Side-chain swaps in a nanobody designed against a Chitinophaga DUF7878 domain-containing protein

Target, the DUF7878 domain-containing protein: MVKITFQITDTPTADTGLDALAYMEGDMQIHLHNTLFVSLPRTLLLDFAGFAQRWLDNHETSPSAYLPMNQEEAVLSIEKAGAGHYRITAANAEKGDFPPVKEEHVAEAFAKFLDELEKELRK

Starting nanobody, numbered sequentially along the chain: QVQLVESGGGLVQAGDSLRLSCAASGRTSRILFLGWFRQAPGKERERVASILNFFNITDYADSVKGRFTISRDNAKRTLYLQMNTLKPEDTAVYYCAATDPSDDTYWGQGTQVTVSS

Predicted structure:
Amino acid sequence: MVKITFQITDTPTADTGLDALAYMEGDMQIHLHNTLFVSLPRTLLLDFAGFAQRWLDNHETSPSAYLPMNQEEAVLSIEKAGAGHYRITAANAEKGDFPPVKEEHVAEAFAKFLDELEKELRK
Amino acid sequence: QVQLVESGGGLVQAGDSLRLSCAASGRTSRILFLGWFRQAPGKERERVASILNFFNITDYADSVKGRFTISRDNAKRTLYLQMNTLKPEDTAVYYCAATDPSDDTYWGQGTQVTVSS
């Protein structure tokens, strides 16, 4: 079970067109197994969208790490942990036991995040 | 490293249509924005149309709204600009652009569009 939620917290002031959205920020929360796993404040939401889409497109060959363009270290990693299962780790993860999750649950969460973000951008 | 190649430019008469194509190759997975820009002689390069790479969210310069349509075909890694009701003022070199915000903006070599009266 994987759930991703976000709240937009800073939208660039602009008449500057579409590219200013690269710097739109939000606070993100990831729950694993219905338990808060990590909070990612001040996340560049389109930057994370790119990571999510790349994972959906291809995640077979290596660990996937999200290194935000405005940070120097990866904040989230997803690596294979058995057939059809992935272990999610994060530098600022909550204390607790977070077993690997199914591939389809990661895919569903990323797809839902992308859909919800697109709906917000159309407002 | 991303390589962009435009095609489809040419000489047409006012009122005609053209479709520009931009073939992308290389490491395109981190591209977030795609767009068309144009530069007329003696003028600065200006944005014509932009699209987010993962969404159907587009933006257009006021001068082309309703006449031009940006679109993409992800399977072919190709960006399009459908230009309808062309005017002499649309005469310019048109450039395809792809932006990875963490790295750089990549540009094609450009394709000439000339619209005669």

All structures and effects on binding were predicted by computer rather than measured.

Per the model, L52I+F55E+D59Q probably lowered affinity sharply relative to the starting design, which remained the running best. In the binder's CDR2, Leu52 and Asp59 had rested on target Leu18, while Phe55 lay among target Leu46, Leu114, Leu117, Glu118 and Leu121. The mutant could not be placed reliably, so its contacts were unknown. A glutamate would plausibly suit this oily patch poorly, especially beside another acid.

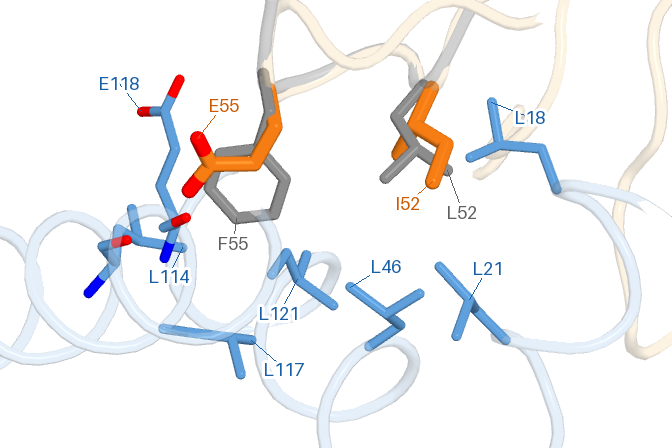
F55E and L52I, overlaid on the earlier pose, near target Leu18, Leu46, Leu114, Leu117, Glu118 and Leu121, with old side chains gray, new ones orange and target residues blue. Here and below, any dashes link polar atoms that lie close in one sampled model; the description keeps to bonds found in a majority of the models.

For S29D+F54Y, predicted binding was lower. In CDR1, binder Asp29 kept the serine's contact with target Arg54 and added a backbone hydrogen bond to it. Binder Tyr54 lay against target Gly50 and Gln53, as the phenylalanine had. Elsewhere, binder Asn56 lost its backbone hydrogen bond to target Glu118, but the contacts did not clearly explain the decline.

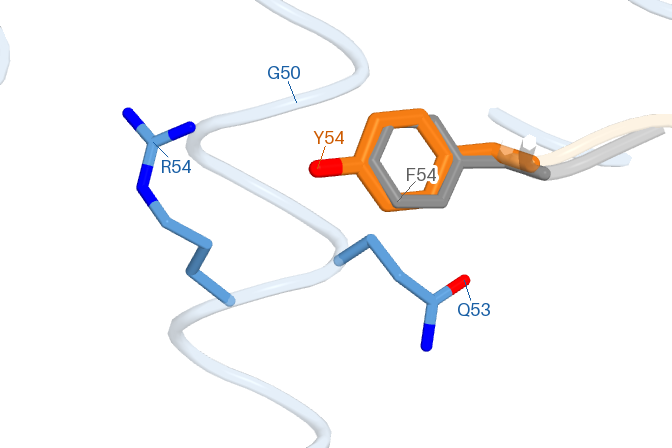
F54Y beside target Gly50, Gln53 and Arg54.

The binder bearing F33R+I57N+D59L was predicted to stick far worse than the running best. Binder Phe33 had covered target Leu18, Asp19 and Ala22; arginine formed a salt bridge with Asp19 but left Ala22. Binder Asn57 exchanged the isoleucine's packing against target Leu121 and Arg122 for a hydrogen bond to the Leu121 backbone, while binder Leu59 stayed on target Leu18. The new polar bonds apparently did not repay the lost nonpolar contact.

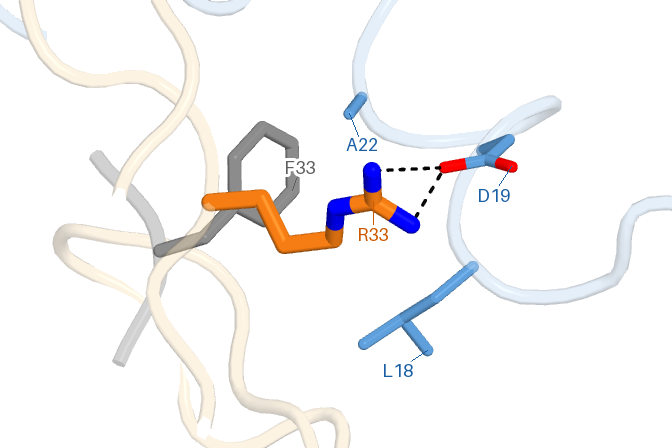
F33R beside target Leu18, Asp19 and Ala22.

According to the model, S50T+N56H+I57W probably weakened affinity greatly. Binder Thr50 touched target Leu18 as serine had, but binder His56 only grazed target Glu118 and Arg122, without the asparagine's backbone hydrogen bond to Glu118. Binder Trp57 kept target Leu121 and reached Leu21 in place of Arg122. The larger rings may have fitted poorly against the target's last helix.

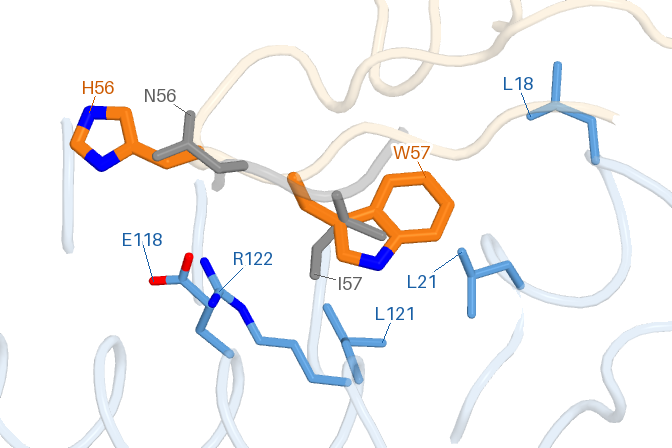
I57W and N56H near target Leu18, Leu21, Glu118, Leu121 and Arg122.

For L32P+F33M+D59E, computed binding fell. Binder Pro32 retained the leucine's contacts with target Ala22 and Leu46, and binder Glu59 remained on target Leu18, whereas binder Met33 lost the ring's contact with target Ala22. Binder Arg47 gained a salt bridge to target Asp19, but binder Phe55 left target Leu46. Thinner hydrophobic packing may have outweighed the gains.

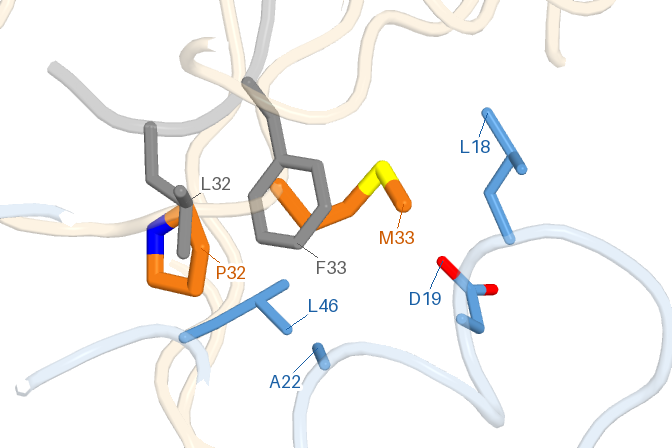
F33M and L32P near target Leu18, Asp19, Ala22 and Leu46.

The binder bearing L52S+F54Y was expected to hold the target much less well than the running best. No trustworthy pose emerged. Binder Leu52 had spanned target Leu18 and Leu46, which a small, polar serine could hardly do. That seemed a likelier cause than adding a hydroxyl to the binder ring facing target Gly50 and Gln53, although the swaps were not separated.

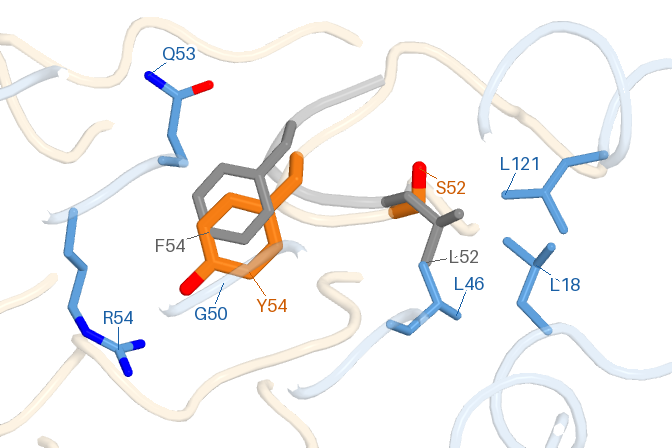
F54Y and L52S near target Leu18, Leu46, Gly50, Gln53, Arg54 and Leu121.

Per the model, F55V+T99K+S102L probably boosted affinity, and this mutant became the running best. Binder Val55 kept target Leu46, Leu117 and Glu118 while releasing Leu114 and Leu121. In CDR3, binder Thr99 had made no lasting contact, but lysine formed a salt bridge with target Asp19 and leaned on Tyr23. Binder Leu102 offered target Met69 a more hydrophobic partner than serine. Binder Arg30 also reached Met69 and bonded to the target's Leu67 backbone, while binder Leu32 gained target Tyr23. The added charge pair and packing plausibly helped, though no swap could be credited alone.

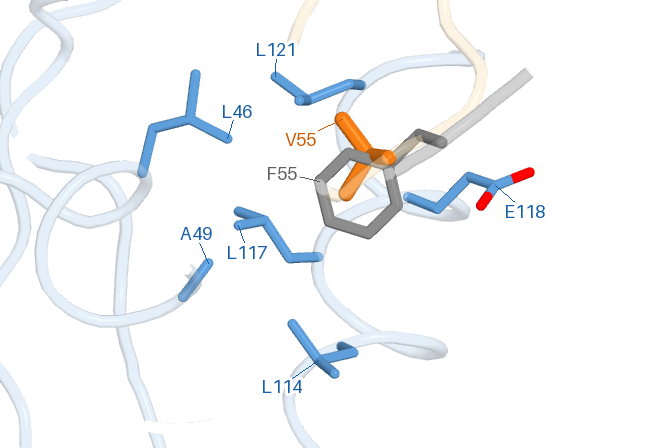
F55V among target Leu46, Ala49, Leu114, Leu117, Glu118 and Leu121.

For S29D+D103R, predicted binding was higher, and both swaps joined the running best. Binder Asp29 kept the backbone hydrogen bond to target Arg54 that serine had by then formed. Binder Arg103 lay against target Tyr23 but lacked the aspartate's hydrogen bond to it. Contacts thus did not explain the gain; a better charge match to target Arg54 and the acidic area around Asp19 was one possibility. S29D had fared worse alongside F54Y in the starting design, so its own effect remained uncertain.

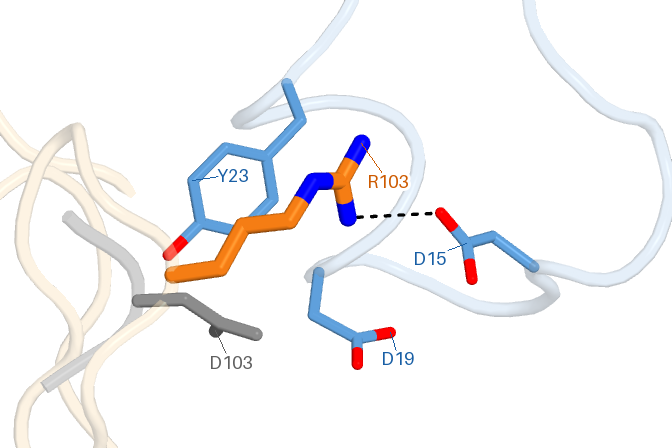
D103R near target Asp15, Asp19 and Tyr23.

The binder bearing L32V+S50L+F54Y was predicted to stick far worse than the running best. Binder Leu32 had nestled among target Tyr23, Leu44, Leu46 and Asp47; the shorter valine kept only Leu46 and turned to Ala22. Binder Leu50 pressed on target Leu18, which serine had merely brushed, and binder Tyr54 exchanged target Leu46 for Gln53. Binder Val55 also left Leu46, suggesting that the hydrophobic center had loosened.

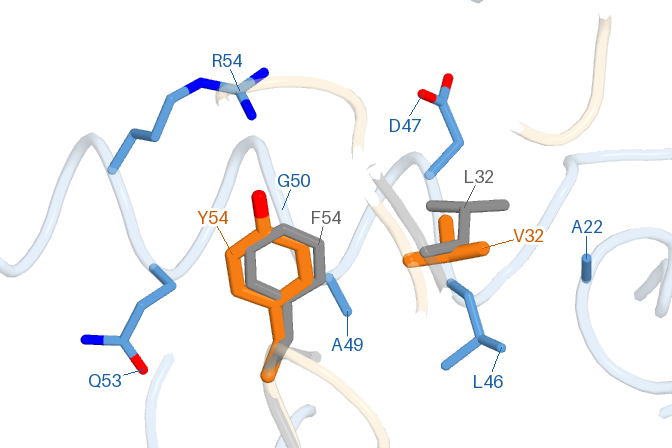
F54Y and L32V near target Ala22, Leu46, Asp47, Ala49, Gly50, Gln53 and Arg54.

In the model, S50T+R103S probably cut affinity steeply. Binder Thr50, like serine, scarcely met target Leu18. Binder Ser103 lost the arginine's hold on target Tyr23, binder Leu32 slipped from Tyr23 toward Ala22, and binder Arg30 lost its bond to the target's Leu67 backbone. Serine was perhaps too short to support the contacts around Tyr23.

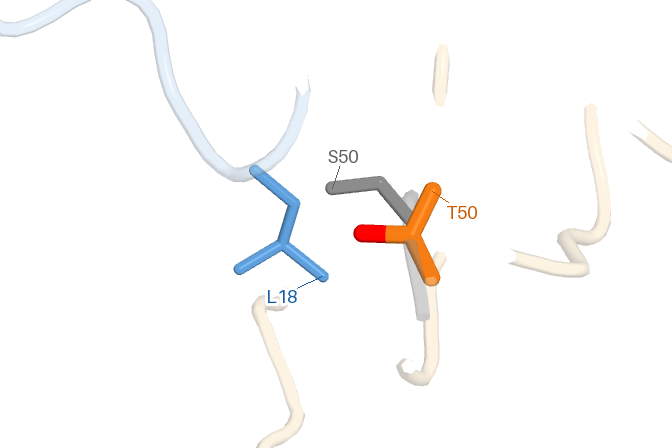
S50T beside target Leu18.

For S50R+D59Y+L102I, computed binding was much lower. Binder Arg50 moved onto target Leu18, where binder Tyr59 also sat as aspartate had, and binder Ile102 preserved the contact with target Met69. Binder Leu32, however, lost target Tyr23, Leu44 and Asp47. Extra bulk around Leu18 may have pushed the binder out of register.

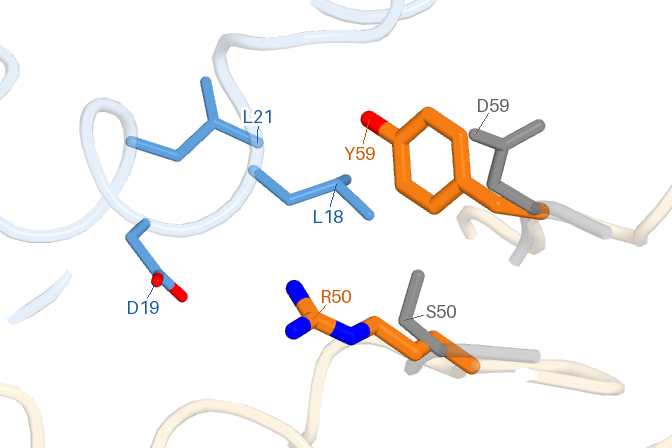
D59Y and S50R near target Leu18, Asp19 and Leu21.

The binder bearing F33D+N53E+T58G was expected to stick much more weakly than the running best. Binder Asp33 gave up the ring's packing on target Leu18 and Asp19 and put a negative charge near Asp19, a likely source of repulsion. Binder Glu53 lost the asparagine's faint touch on target Leu46, while binder Gly58, like threonine, hardly met target Leu18. Binder Leu32 again left Tyr23, Leu44 and Asp47 of the target.

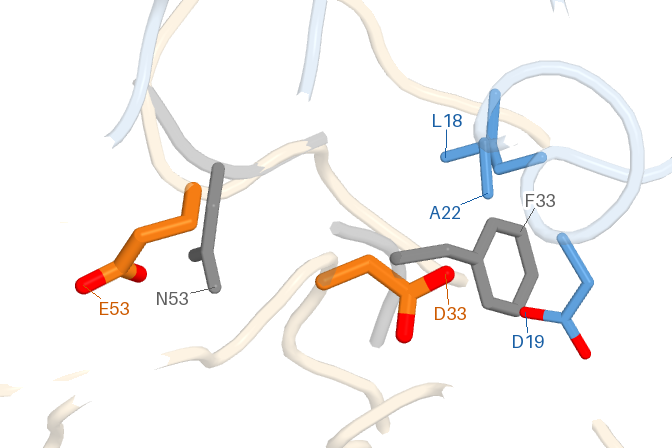
F33D and N53E near target Leu18, Asp19 and Ala22.

Per the model, I57F+R103S probably lowered affinity substantially. Binder Phe57 kept the isoleucine's contacts with target Leu18, Leu121 and Arg122 but exchanged Glu118 for Leu21. Binder Ser103 again failed to reach target Tyr23, and binder Arg30 and Leu32 lost their respective contacts with target Leu67 and Tyr23. The repeated pattern pointed toward R103S, without clearing its partner swaps.

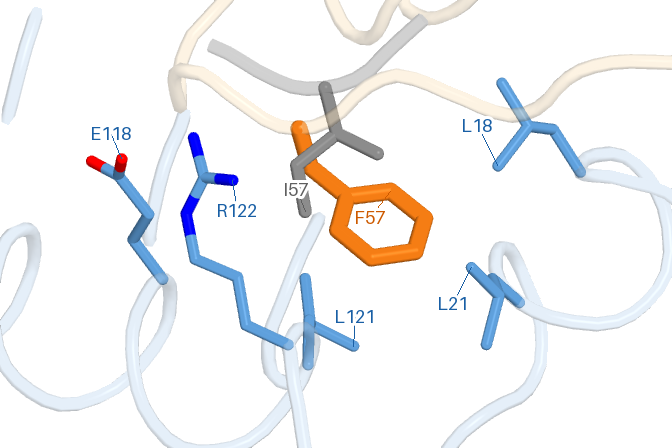
I57F among target Leu18, Leu21, Glu118, Leu121 and Arg122.

For I51L+F54Y, predicted binding was about steady, and neither swap was kept. Binder Leu51 skimmed target Leu18 as isoleucine had. Binder Tyr54 retained the phenylalanine's contacts with target Leu46, Ala49 and Gly50 and added Gln53. Either ring seemed able to lie over these small helical residues, suggesting that the earlier declines with F54Y owed more to the accompanying swaps or the background.

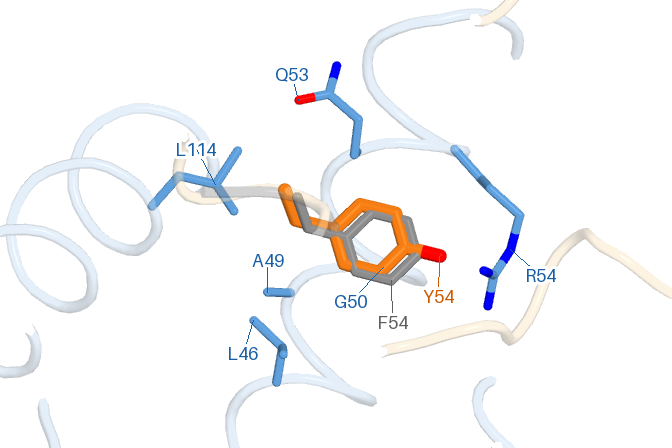
F54Y near target Leu46, Ala49, Gly50, Gln53, Arg54 and Leu114.

The binder bearing R30K+L52I was predicted to stick far worse than the running best. Binder Arg30 had formed a salt bridge with target Asp47, bonded to the Leu67 backbone and rested on Met69. Lysine kept only the unfavorable proximity to target Arg54, perhaps for want of arginine's broad, hydrogen-bonding tip. Binder Ile52 held target Leu46 but lost Leu18 and Ala22, so leucine's shape may have mattered as well as its hydrophobicity.

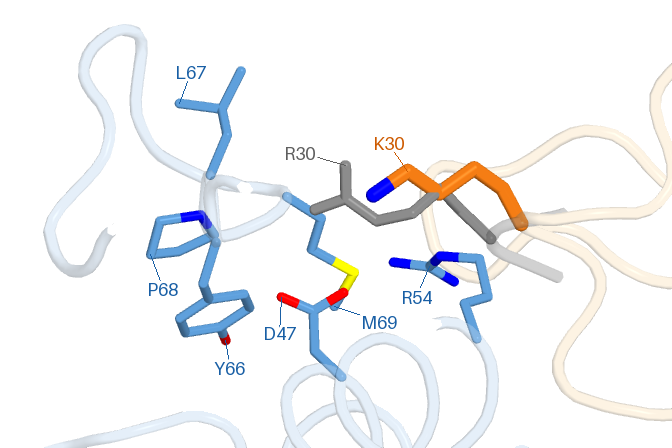
R30K near target Asp47, Arg54, Tyr66, Leu67, Pro68 and Met69.

According to the model, I51W+I57H+R103F probably reduced affinity. Binder Trp51 lost the isoleucine's slight contact with target Leu18. Binder His57 kept target Leu18 and Leu121 but released Glu118 and Arg122, and neighboring Asn56 lost its backbone hydrogen bonds to both. Binder Phe103 stayed on target Tyr23 and reached Pro12, which may have made the decline milder than in the mutants with serine there.

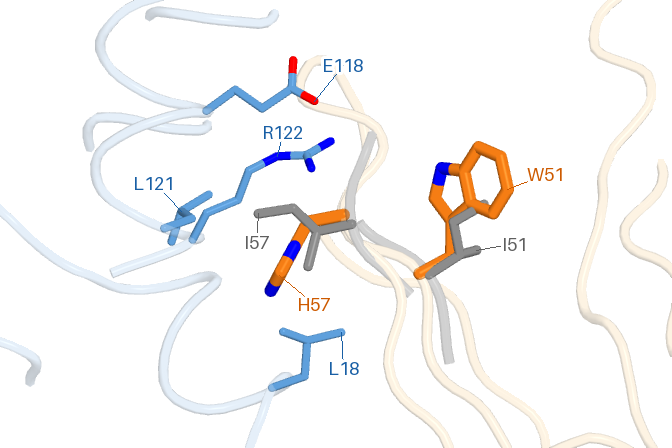
I57H and I51W near target Leu18, Glu118, Leu121 and Arg122.

For D29Y+F33R+R103I, computed binding dropped sharply. Binder Tyr29 replaced the backbone hydrogen bond to target Arg54 with packing on Gln53, Arg54 and Asp57, plus a hydrogen bond to Asp57. Binder Arg33 stayed on target Leu18 and again paired with Asp19, but binder Ile103 lost target Tyr23, and binder Leu32 left target Leu44 and Asp47. The new bonds apparently could not offset those losses.

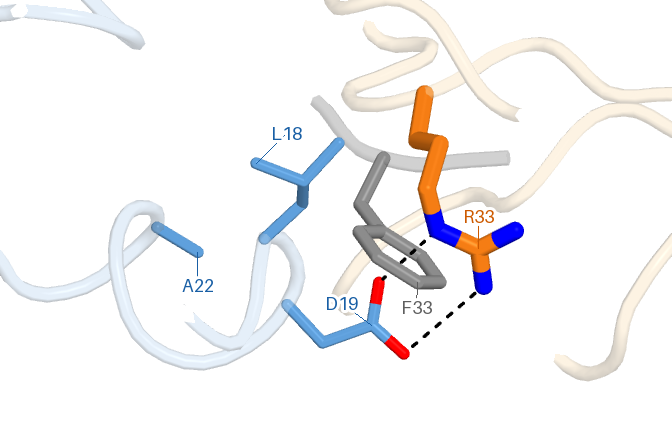
F33R near target Leu18, Asp19 and Ala22.

The binder bearing N53K+F54S was expected to stick far less well than the running best. Binder Lys53 found no stable partner where asparagine had brushed target Leu46. Binder Ser54 retained target Ala49 but lost the ring's contacts with Leu46 and Gly50, and binder Leu32 left target Tyr23 and Leu44. Serine was probably too small to cover this face of the helix.

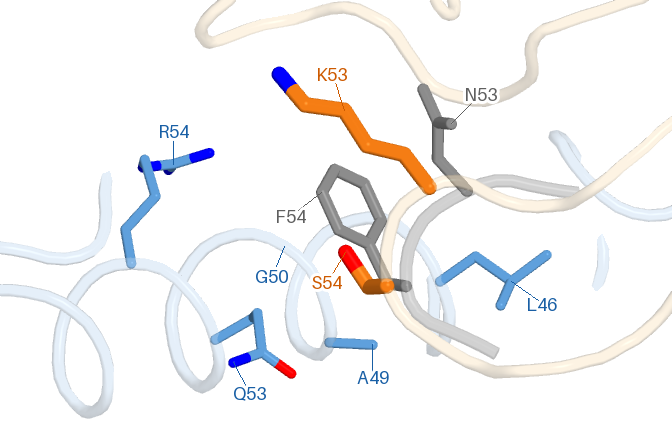
F54S and N53K near target Leu46, Ala49, Gly50, Gln53 and Arg54.

The best design overall carried S29D+F55V+T99K+S102L+D103R. Its interface was modelled with confidence, and it was predicted to bind far better than the starting nanobody.

Final sequence: QVQLVESGGGLVQAGDSLRLSCAASGRTDRILFLGWFRQAPGKERERVASILNFVNITDYADSVKGRFTISRDNAKRTLYLQMNTLKPEDTAVYYCAAKDPLRDTYWGQGTQVTVSS

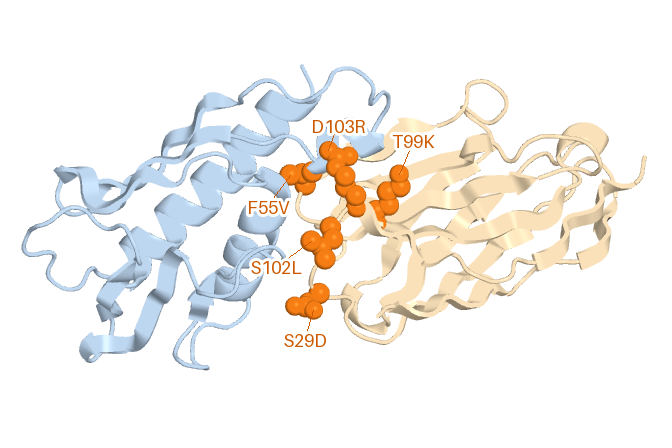
The final complex, with the target pale blue, the binder pale orange and side chains that differ from the start as orange spheres.

Although every swap was tested in combination, the predictions favored a hydrophobic center over target Leu18, Leu46 and the last helix. It comprised binder Leu32, Phe33 and Leu52, a phenylalanine or tyrosine at 54, and the compact aliphatic Val55 and Ile57, with the Asn56 backbone bonded to target Glu118 and Arg122. Around it they favored binder Arg30 against target Asp47 and the Leu67 backbone, Lys99 paired with target Asp19, Leu102 on target Met69, Arg103 along target Tyr23 and, less certainly, Asp29 near target Arg54.

The predictions disfavored mutants with charge at binder positions 33 or 55, lysine at 30, anything larger than serine at 50, rings or asparagine at 57, or serine at 52, 54 or 103. A recurring warning sign was binder residue 32 sliding toward target Ala22, often leaving Tyr23 and Leu44, and new polar bonds did not rescue mutants that had also lost central packing.